The target, ribosomal silencing factor RsfS from Spirochaetota: MGGTVSIDIREAAFGCAGMLSEHNGSDTVVLDLRKLSTWTDFFIVTSATSSTHLRGLARHVEEYLGPLGLSPLRRPRIAEDEQWCLLDYGDFVVHIMAAEARAFYELEKLWFEAEVVPVGAQGKPADTQSTAATAATE

The starting design, a 93-residue minibinder: SRAERARRNIERAVARLRRAVREGQVPFILPLMFEIDDITWRSGVPLTPEQKAELREILEEARAMFRERVAATGDAPDAFAVRQIDEFLRELQ

The site on RsfS had a largely hydrophobic surface formed by Trp39, Trp84, Leu86, Phe104, Tyr105 and Leu110, with charges at Arg74, Arg77, Asp81 and Asp88. The binder laid helix 2 across it, while helices 3 and 4 gathered around the target's Phe104 and Tyr105, and helix 1 reached the loop carrying Trp39. All structures and outcomes here reflect a computational prediction of the interface, and none was measured in a laboratory.

Each variant was made from the current lead, initially the starting design. Swapped residues always belong to the binder.

## Variant 1: positions 34 and 35

Swapping Phe34 to Leu and Glu35 to Asn reduced predicted binding. On helix 2, Phe34 had rested against the target's Arg77, Trp84 and Leu86, and Glu35 against its Trp39 and Trp111. The shorter side chains may have covered these residues less well, but the variant could not be placed reliably.

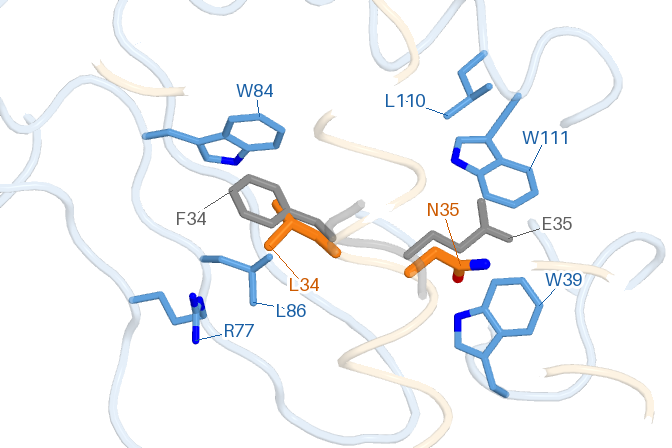
Phe34 to Leu and Glu35 to Asn, with old side chains gray, new ones orange, and target residues including Trp39, Trp84 and Leu86 blue. Only one of the repeated predictions is pictured each time, with dashes for its possible hydrogen bonds; a bond that most other predictions lack is treated as absent in the text.

## Variant 2: positions 26 and 80

With Val26 to Met and Phe80 to Asn, predicted binding was reduced. Val26 had touched the target's Phe104, while Phe80, on helix 4, had spanned a target patch including Gln83, Trp84 and Tyr105. No dependable complex emerged. Trading a broad ring for a small amide is a plausible cost, though neither swap was tested alone.

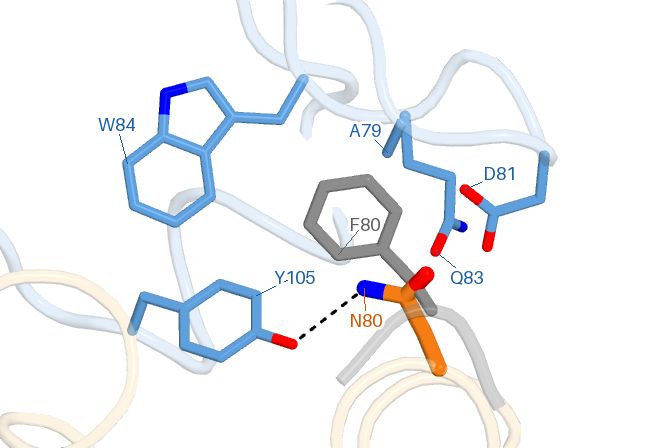
Phe80 to Asn, with target Gln83, Trp84 and Tyr105.

## Variant 3: positions 27 and 31

Pro27 to Trp and Pro31 to Val together greatly reduced predicted binding. These helix 2 prolines had both met the target's Tyr105, with Pro27 also beside its Glu106 and Pro31 beside its Trp84. The new arrangement was uncertain, but bulkier or branched side chains may not fit where the helix approaches so closely.

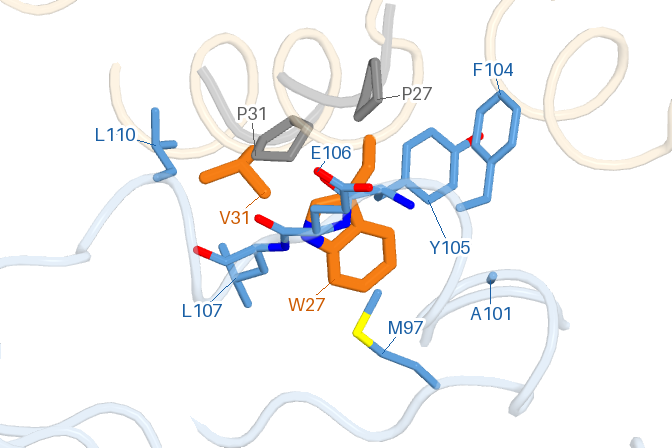
Pro27 to Trp and Pro31 to Val, overlaid on the earlier pose near target Tyr105, Glu106 and Leu110.

## Variant 4: positions 5 and 31

Changing Arg5 to Ser and Pro31 to Lys sharply reduced predicted binding. Arg5, on helix 1, had only grazed the target's Ser37 and Thr38, whereas Pro31 had sat against target aromatic rings. Burying a long, charged lysine there would probably be costly, although there was no trustworthy structure to confirm it.

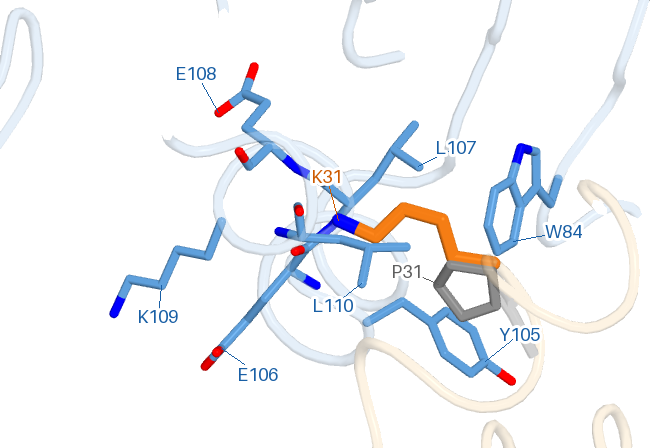
Pro31 to Lys, overlaid on the earlier pose near target Trp84, Tyr105 and Leu107.

## Variant 5: positions 39 and 41

Ile39 to Val, paired with Trp41 to Tyr, improved predicted binding. Valine kept isoleucine's contact with the target's Trp39. Further along helix 2, tyrosine lay against the target's Arg74 as tryptophan had, but also met its Leu73 and hydrogen-bonded to that residue's backbone. The added bond may have helped, though the swaps were not separated. Both were carried into the current lead.

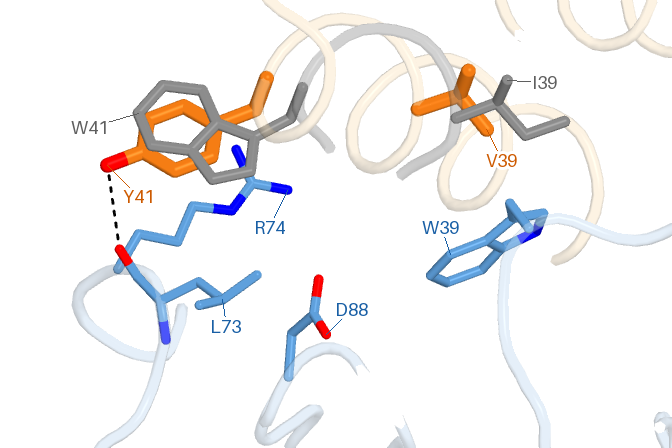
Ile39 to Val and Trp41 to Tyr, with target Trp39, Leu73 and Arg74.

## Variant 6: position 83

On its own, Arg83 to Phe greatly reduced predicted binding. This helix 4 arginine had formed a salt bridge with the target's Asp81, which a neutral ring cannot replace. The variant had no well-defined placement, suggesting that the charge pair helped anchor the helix.

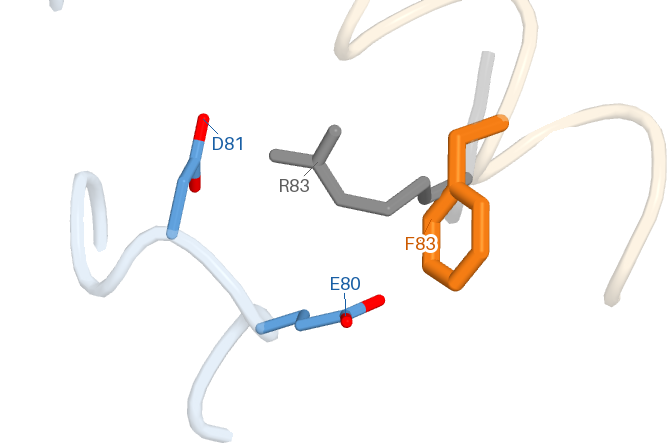
Arg83 to Phe, with target Glu80 and Asp81.

## Variant 7: positions 28 and 80

After Phe28 to Asn and Phe80 to Tyr, predicted binding was reduced. Asn28 kept the target's Leu110 but no longer reached its Lys109. On the target, Tyr80 retained Ala79 and Trp84 and gained Arg77, while giving up Asp81, Gln83 and Tyr105. The binder's Pro31 also moved from target Tyr105 to Leu110, so poorer coverage of Tyr105 may have contributed.

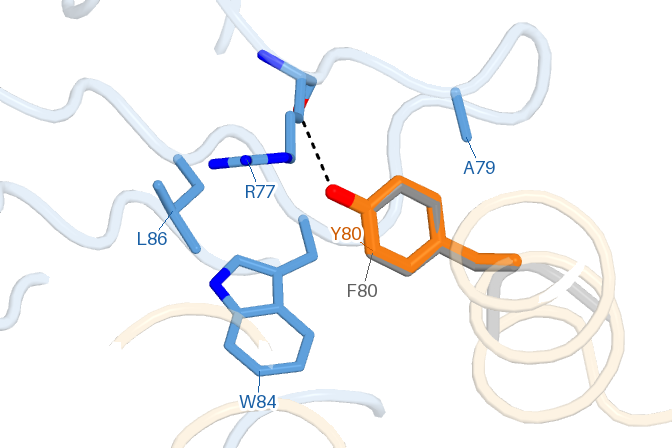
Phe80 to Tyr, with the old binder overlaid on the new pose near target Arg77, Ala79 and Trp84.

## Variant 8: positions 69 and 81

The swaps Arg69 to Leu and Ala81 to Asp left predicted binding much reduced. Arg69, on helix 3, had leaned on the target's Phe104, and Ala81 had just brushed its Tyr105. Leucine may have lacked the reach, or aspartate may have been poorly solvated beside the ring; the modelled complex was too uncertain to tell.

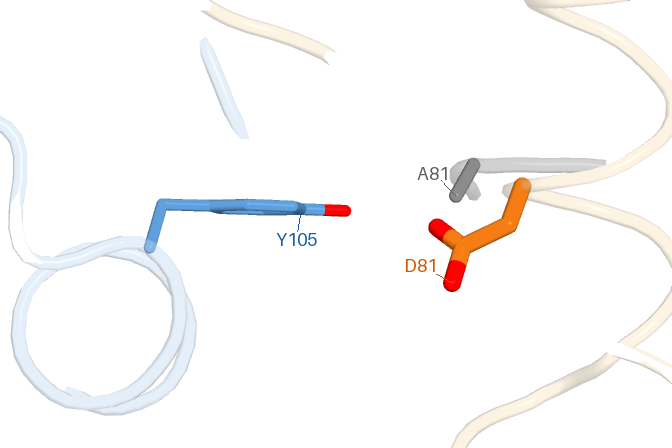
Ala81 to Asp, overlaid on the earlier pose beside target Tyr105.

## Variant 9: position 38

A single swap, Asp38 to Gln, greatly improved predicted binding. The helix 2 aspartate had touched the target's Trp39 and formed a salt bridge with its Arg74, but also sat close to its negatively charged Asp88. Glutamine instead settled against target Leu86. Removing a charge from beside another acid and a hydrophobic patch probably outweighed the lost salt bridges, including that between binder Asp37 and target Arg77. This variant became the current lead.

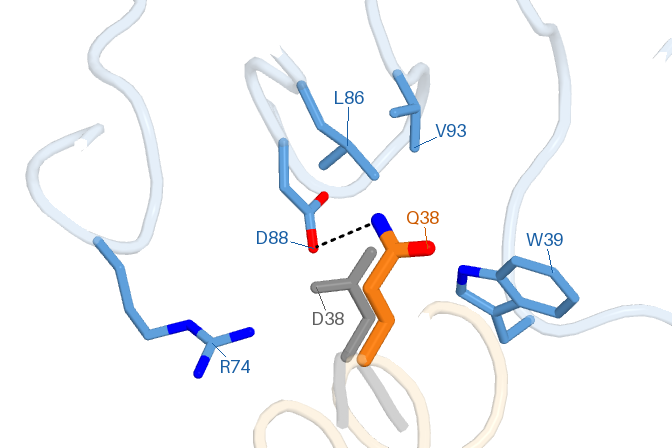
Asp38 to Gln, with target Trp39, Arg74, Leu86 and Asp88.

## Variant 10: positions 41 and 77

Combining Tyr41 to Arg with Pro77 to Phe strongly reduced predicted binding. Arg41 lost the bond to the target's Leu73 and brought a positive charge near its Arg74. On helix 4, Phe77 lacked proline's packing and backbone hydrogen bond with target Tyr105. The binder's Val26, Phe66 and Arg69 all left target Phe104, as though the larger ring had wedged this region apart.

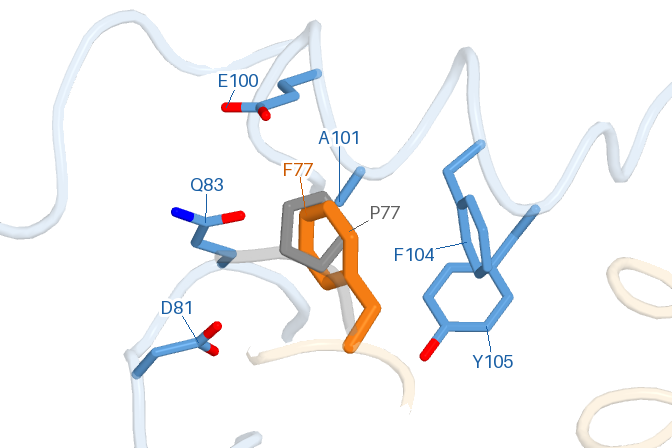
Pro77 to Phe, with target Glu100, Phe104 and Tyr105.

## Variant 11: positions 38 and 41

Gln38 to Leu with Tyr41 to Arg left predicted binding essentially unchanged. Leucine kept the target's Leu86 and added its Trp39 and Asp88, while Arg41 again lost target Leu73 and sat near Arg74. Either both swaps were tolerated or better packing offset a loss. Neither was carried forward.

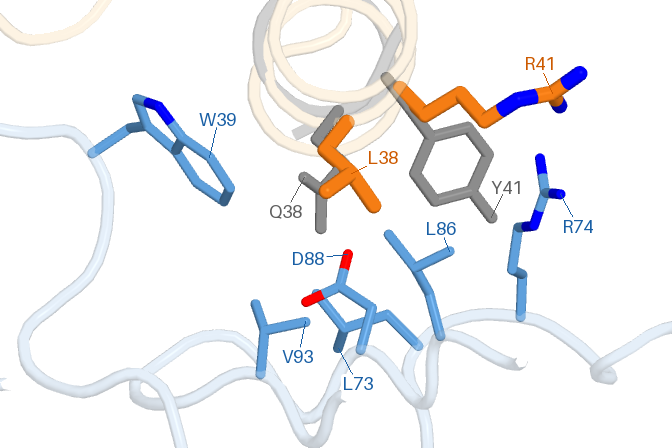
Gln38 to Leu and Tyr41 to Arg, with target Trp39, Arg74 and Leu86.

## Variant 12: positions 9 and 77

With Asn9 to Gln and Pro77 to Asp, predicted binding was greatly reduced. Gln9 reached the target's Thr38 and Trp39, where asparagine had only skimmed its Ser37. Asp77 kept the backbone bond to target Tyr105 but lost packing against it and Glu100, and binder Phe66 and Arg69 again left target Phe104. Proline's compact, rigid ring may matter beyond that bond.

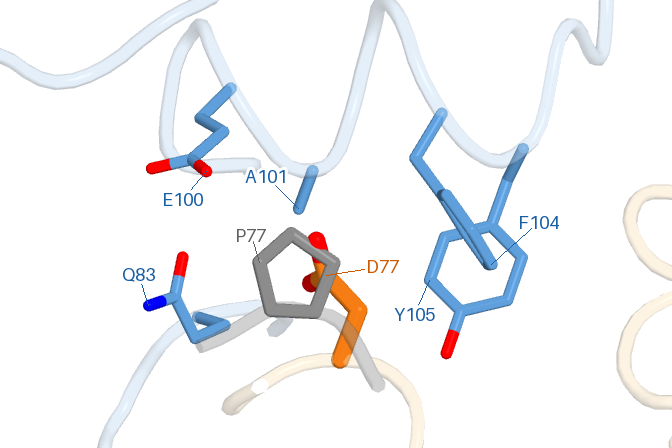
Pro77 to Asp, with target Glu100, Phe104 and Tyr105.

## Variant 13: positions 32 and 41

Swapping Leu32 to Glu and Tyr41 to Phe sharply reduced predicted binding. Glu32 still met the target's Leu110, but set a charge where two leucines had touched. Phe41 stayed against target Leu73 and Arg74 without the hydroxyl needed for the hydrogen bond, and binder Phe34 lost target Leu86. Either swap could have been responsible.

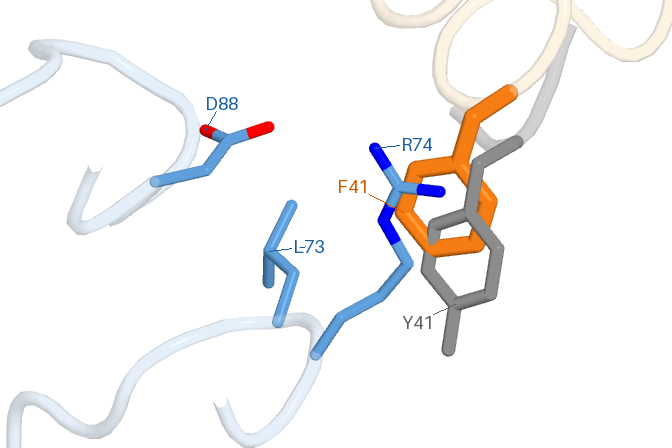
Tyr41 to Phe, with target Leu73 and Arg74.

## Variant 14: position 42

The charge reversal Arg42 to Glu left predicted binding about the same. The helix 2 arginine had hydrogen-bonded to the target backbone at Trp39 and Gly90. Glutamate lay against target Leu73 and the like-charged Asp88. These contacts do not explain why the swap was tolerated. The current lead kept Arg42.

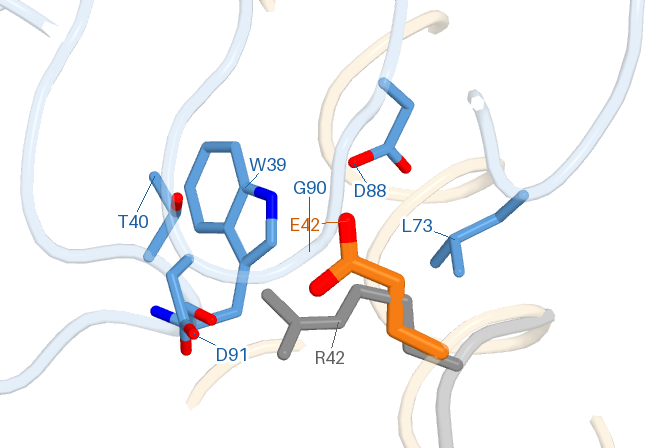
Arg42 to Glu, with target Trp39, Leu73, Asp88 and Gly90.

## Variant 15: positions 35 and 41

Glu35 to Phe and Tyr41 to Asp greatly reduced predicted binding. Phe35 added the target's Trp111 to the existing Trp39 contact, and Asp41 exchanged its hold on target Leu73 for a salt bridge with Arg74. Binder Asp37 also regained target Arg77. With so many apparent gains, the contacts give no clear reason for the loss.

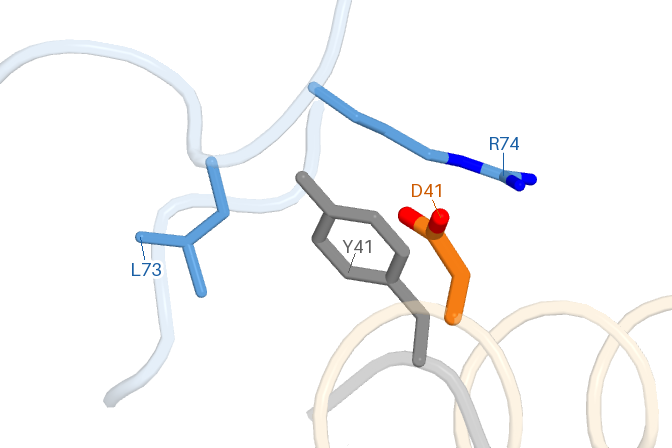
Tyr41 to Asp, with target Leu73 and Arg74.

## Variant 16: position 38

Changing Gln38 to Tyr reduced predicted binding. Glutamine had touched the target's Leu86, and tyrosine also reached its Trp39, Arg74 and Asp88. Since leucine had been accommodated here, albeit with a second swap, the ring may simply have been too bulky.

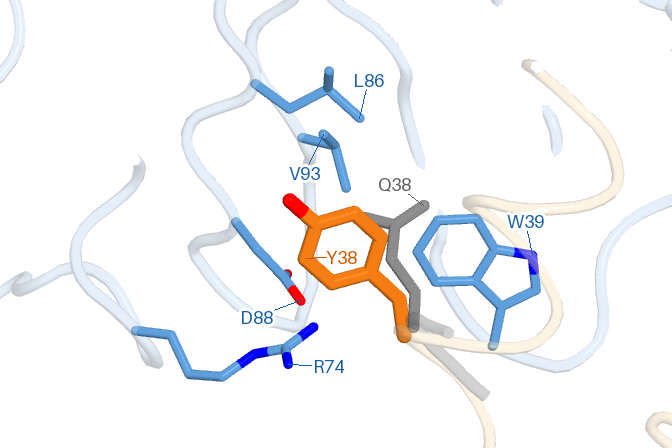
Gln38 to Tyr, with target Trp39, Arg74, Leu86 and Asp88.

## Variant 17: positions 9 and 26

After Asn9 to Leu and Val26 to Phe, predicted binding was improved. Leucine turned a glancing contact with the target's Ser37 into packing against its Thr38 and Trp39, and binder Gln38 gained a hydrogen bond to that tryptophan. Phe26 made less contact with target Phe104 than valine had, and binder Pro31 lost target Tyr105. The contacts point toward Leu9, but its effect was not isolated. Both swaps entered the current lead.

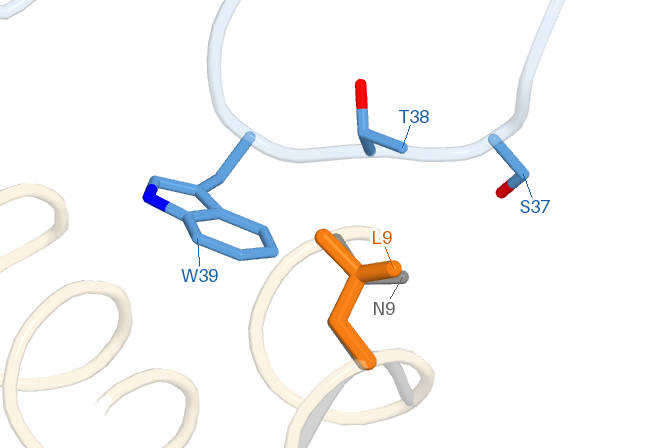
Asn9 to Leu, with target Ser37, Thr38 and Trp39.

## Variant 18: position 81

Ala81 to Leu alone strongly reduced predicted binding. Where alanine had scarcely met the target's Tyr105, leucine pressed against it and made a backbone hydrogen bond. Elsewhere, binder Arg2 and Ala6 gained target Trp39, but Glu35 lost its packing there and Gln38 its hydrogen bond, while Pro31 left target Leu110. The added bulk may have tilted the binder and disturbed helix 2.

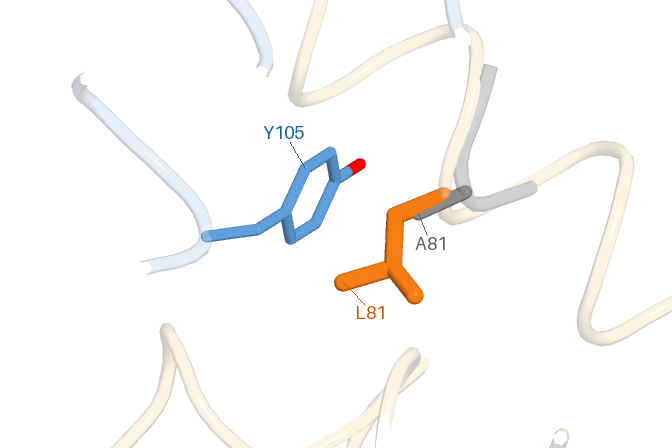
Ala81 to Leu, with target Tyr105.

## Variant 19: position 76

With Ala76 to Val, predicted binding was reduced. Alanine had lightly touched the target's Gln83 and Glu100, and valine sat more fully against Gln83. New contacts also appeared elsewhere, including a salt bridge from binder Glu91 to target Arg77, leaving the reduction unexplained.

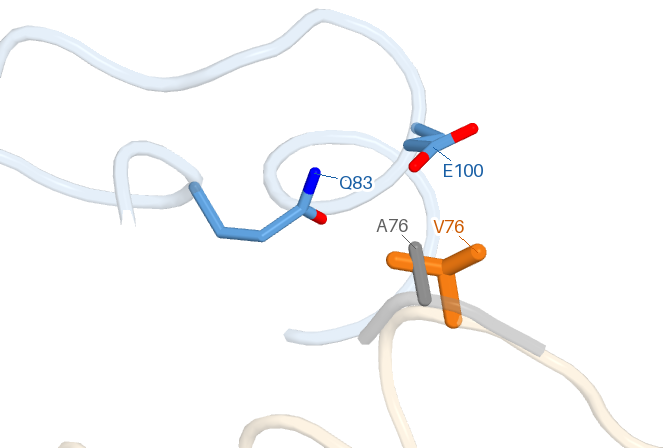
Ala76 to Val, with target Gln83 and Glu100.

## What the target favors

The best design was variant 17, whose predicted binding was greatly improved over the start, with a confidently modelled interface. It carried Asn9 to Leu, Val26 to Phe, Asp38 to Gln, Ile39 to Val and Trp41 to Tyr.

Its sequence: SRAERARRLIERAVARLRRAVREGQFPFILPLMFEIDQVTYRSGVPLTPEQKAELREILEEARAMFRERVAATGDAPDAFAVRQIDEFLRELQ

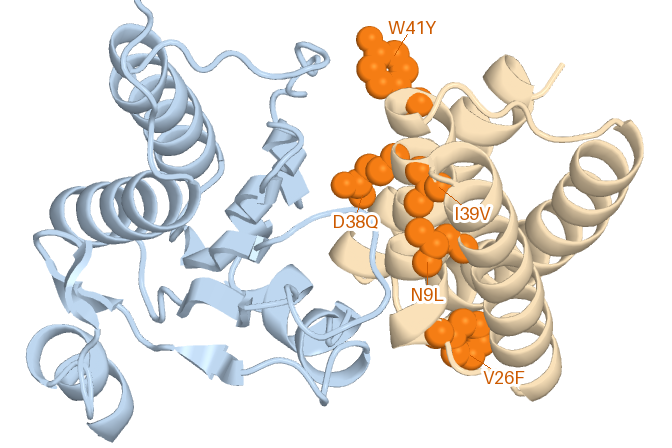
The final complex, with the target pale blue, the binder pale orange, and side chains that differ from the start as orange spheres.

The predictions favored a binder whose helix 2 covered the target's hydrophobic surface with compact prolines at 27 and 31 and larger nonpolar side chains at 28, 32 and 34, although all were tested only in paired swaps. The clearest preference was at binder position 38, where a neutral, medium-sized side chain such as glutamine fared better than an acid or an aromatic ring. Leu9 against the target's Trp39 and Tyr41 bonded to its Leu73 backbone each belonged to a favored pair, while binder position 42 tolerated either charge.

On helix 4, the predictions favored Pro77 and Phe80 around the target's Tyr105, small alanines at 76 and 81, and Arg83 paired with the target's Asp81. They argued against adding bulk at 76 or 81, removing that salt bridge and, less directly, introducing charges at binder positions 31, 32 or 77. Extra contacts alone were a poor guide, since several larger side chains touched more of the target while predicted binding fell.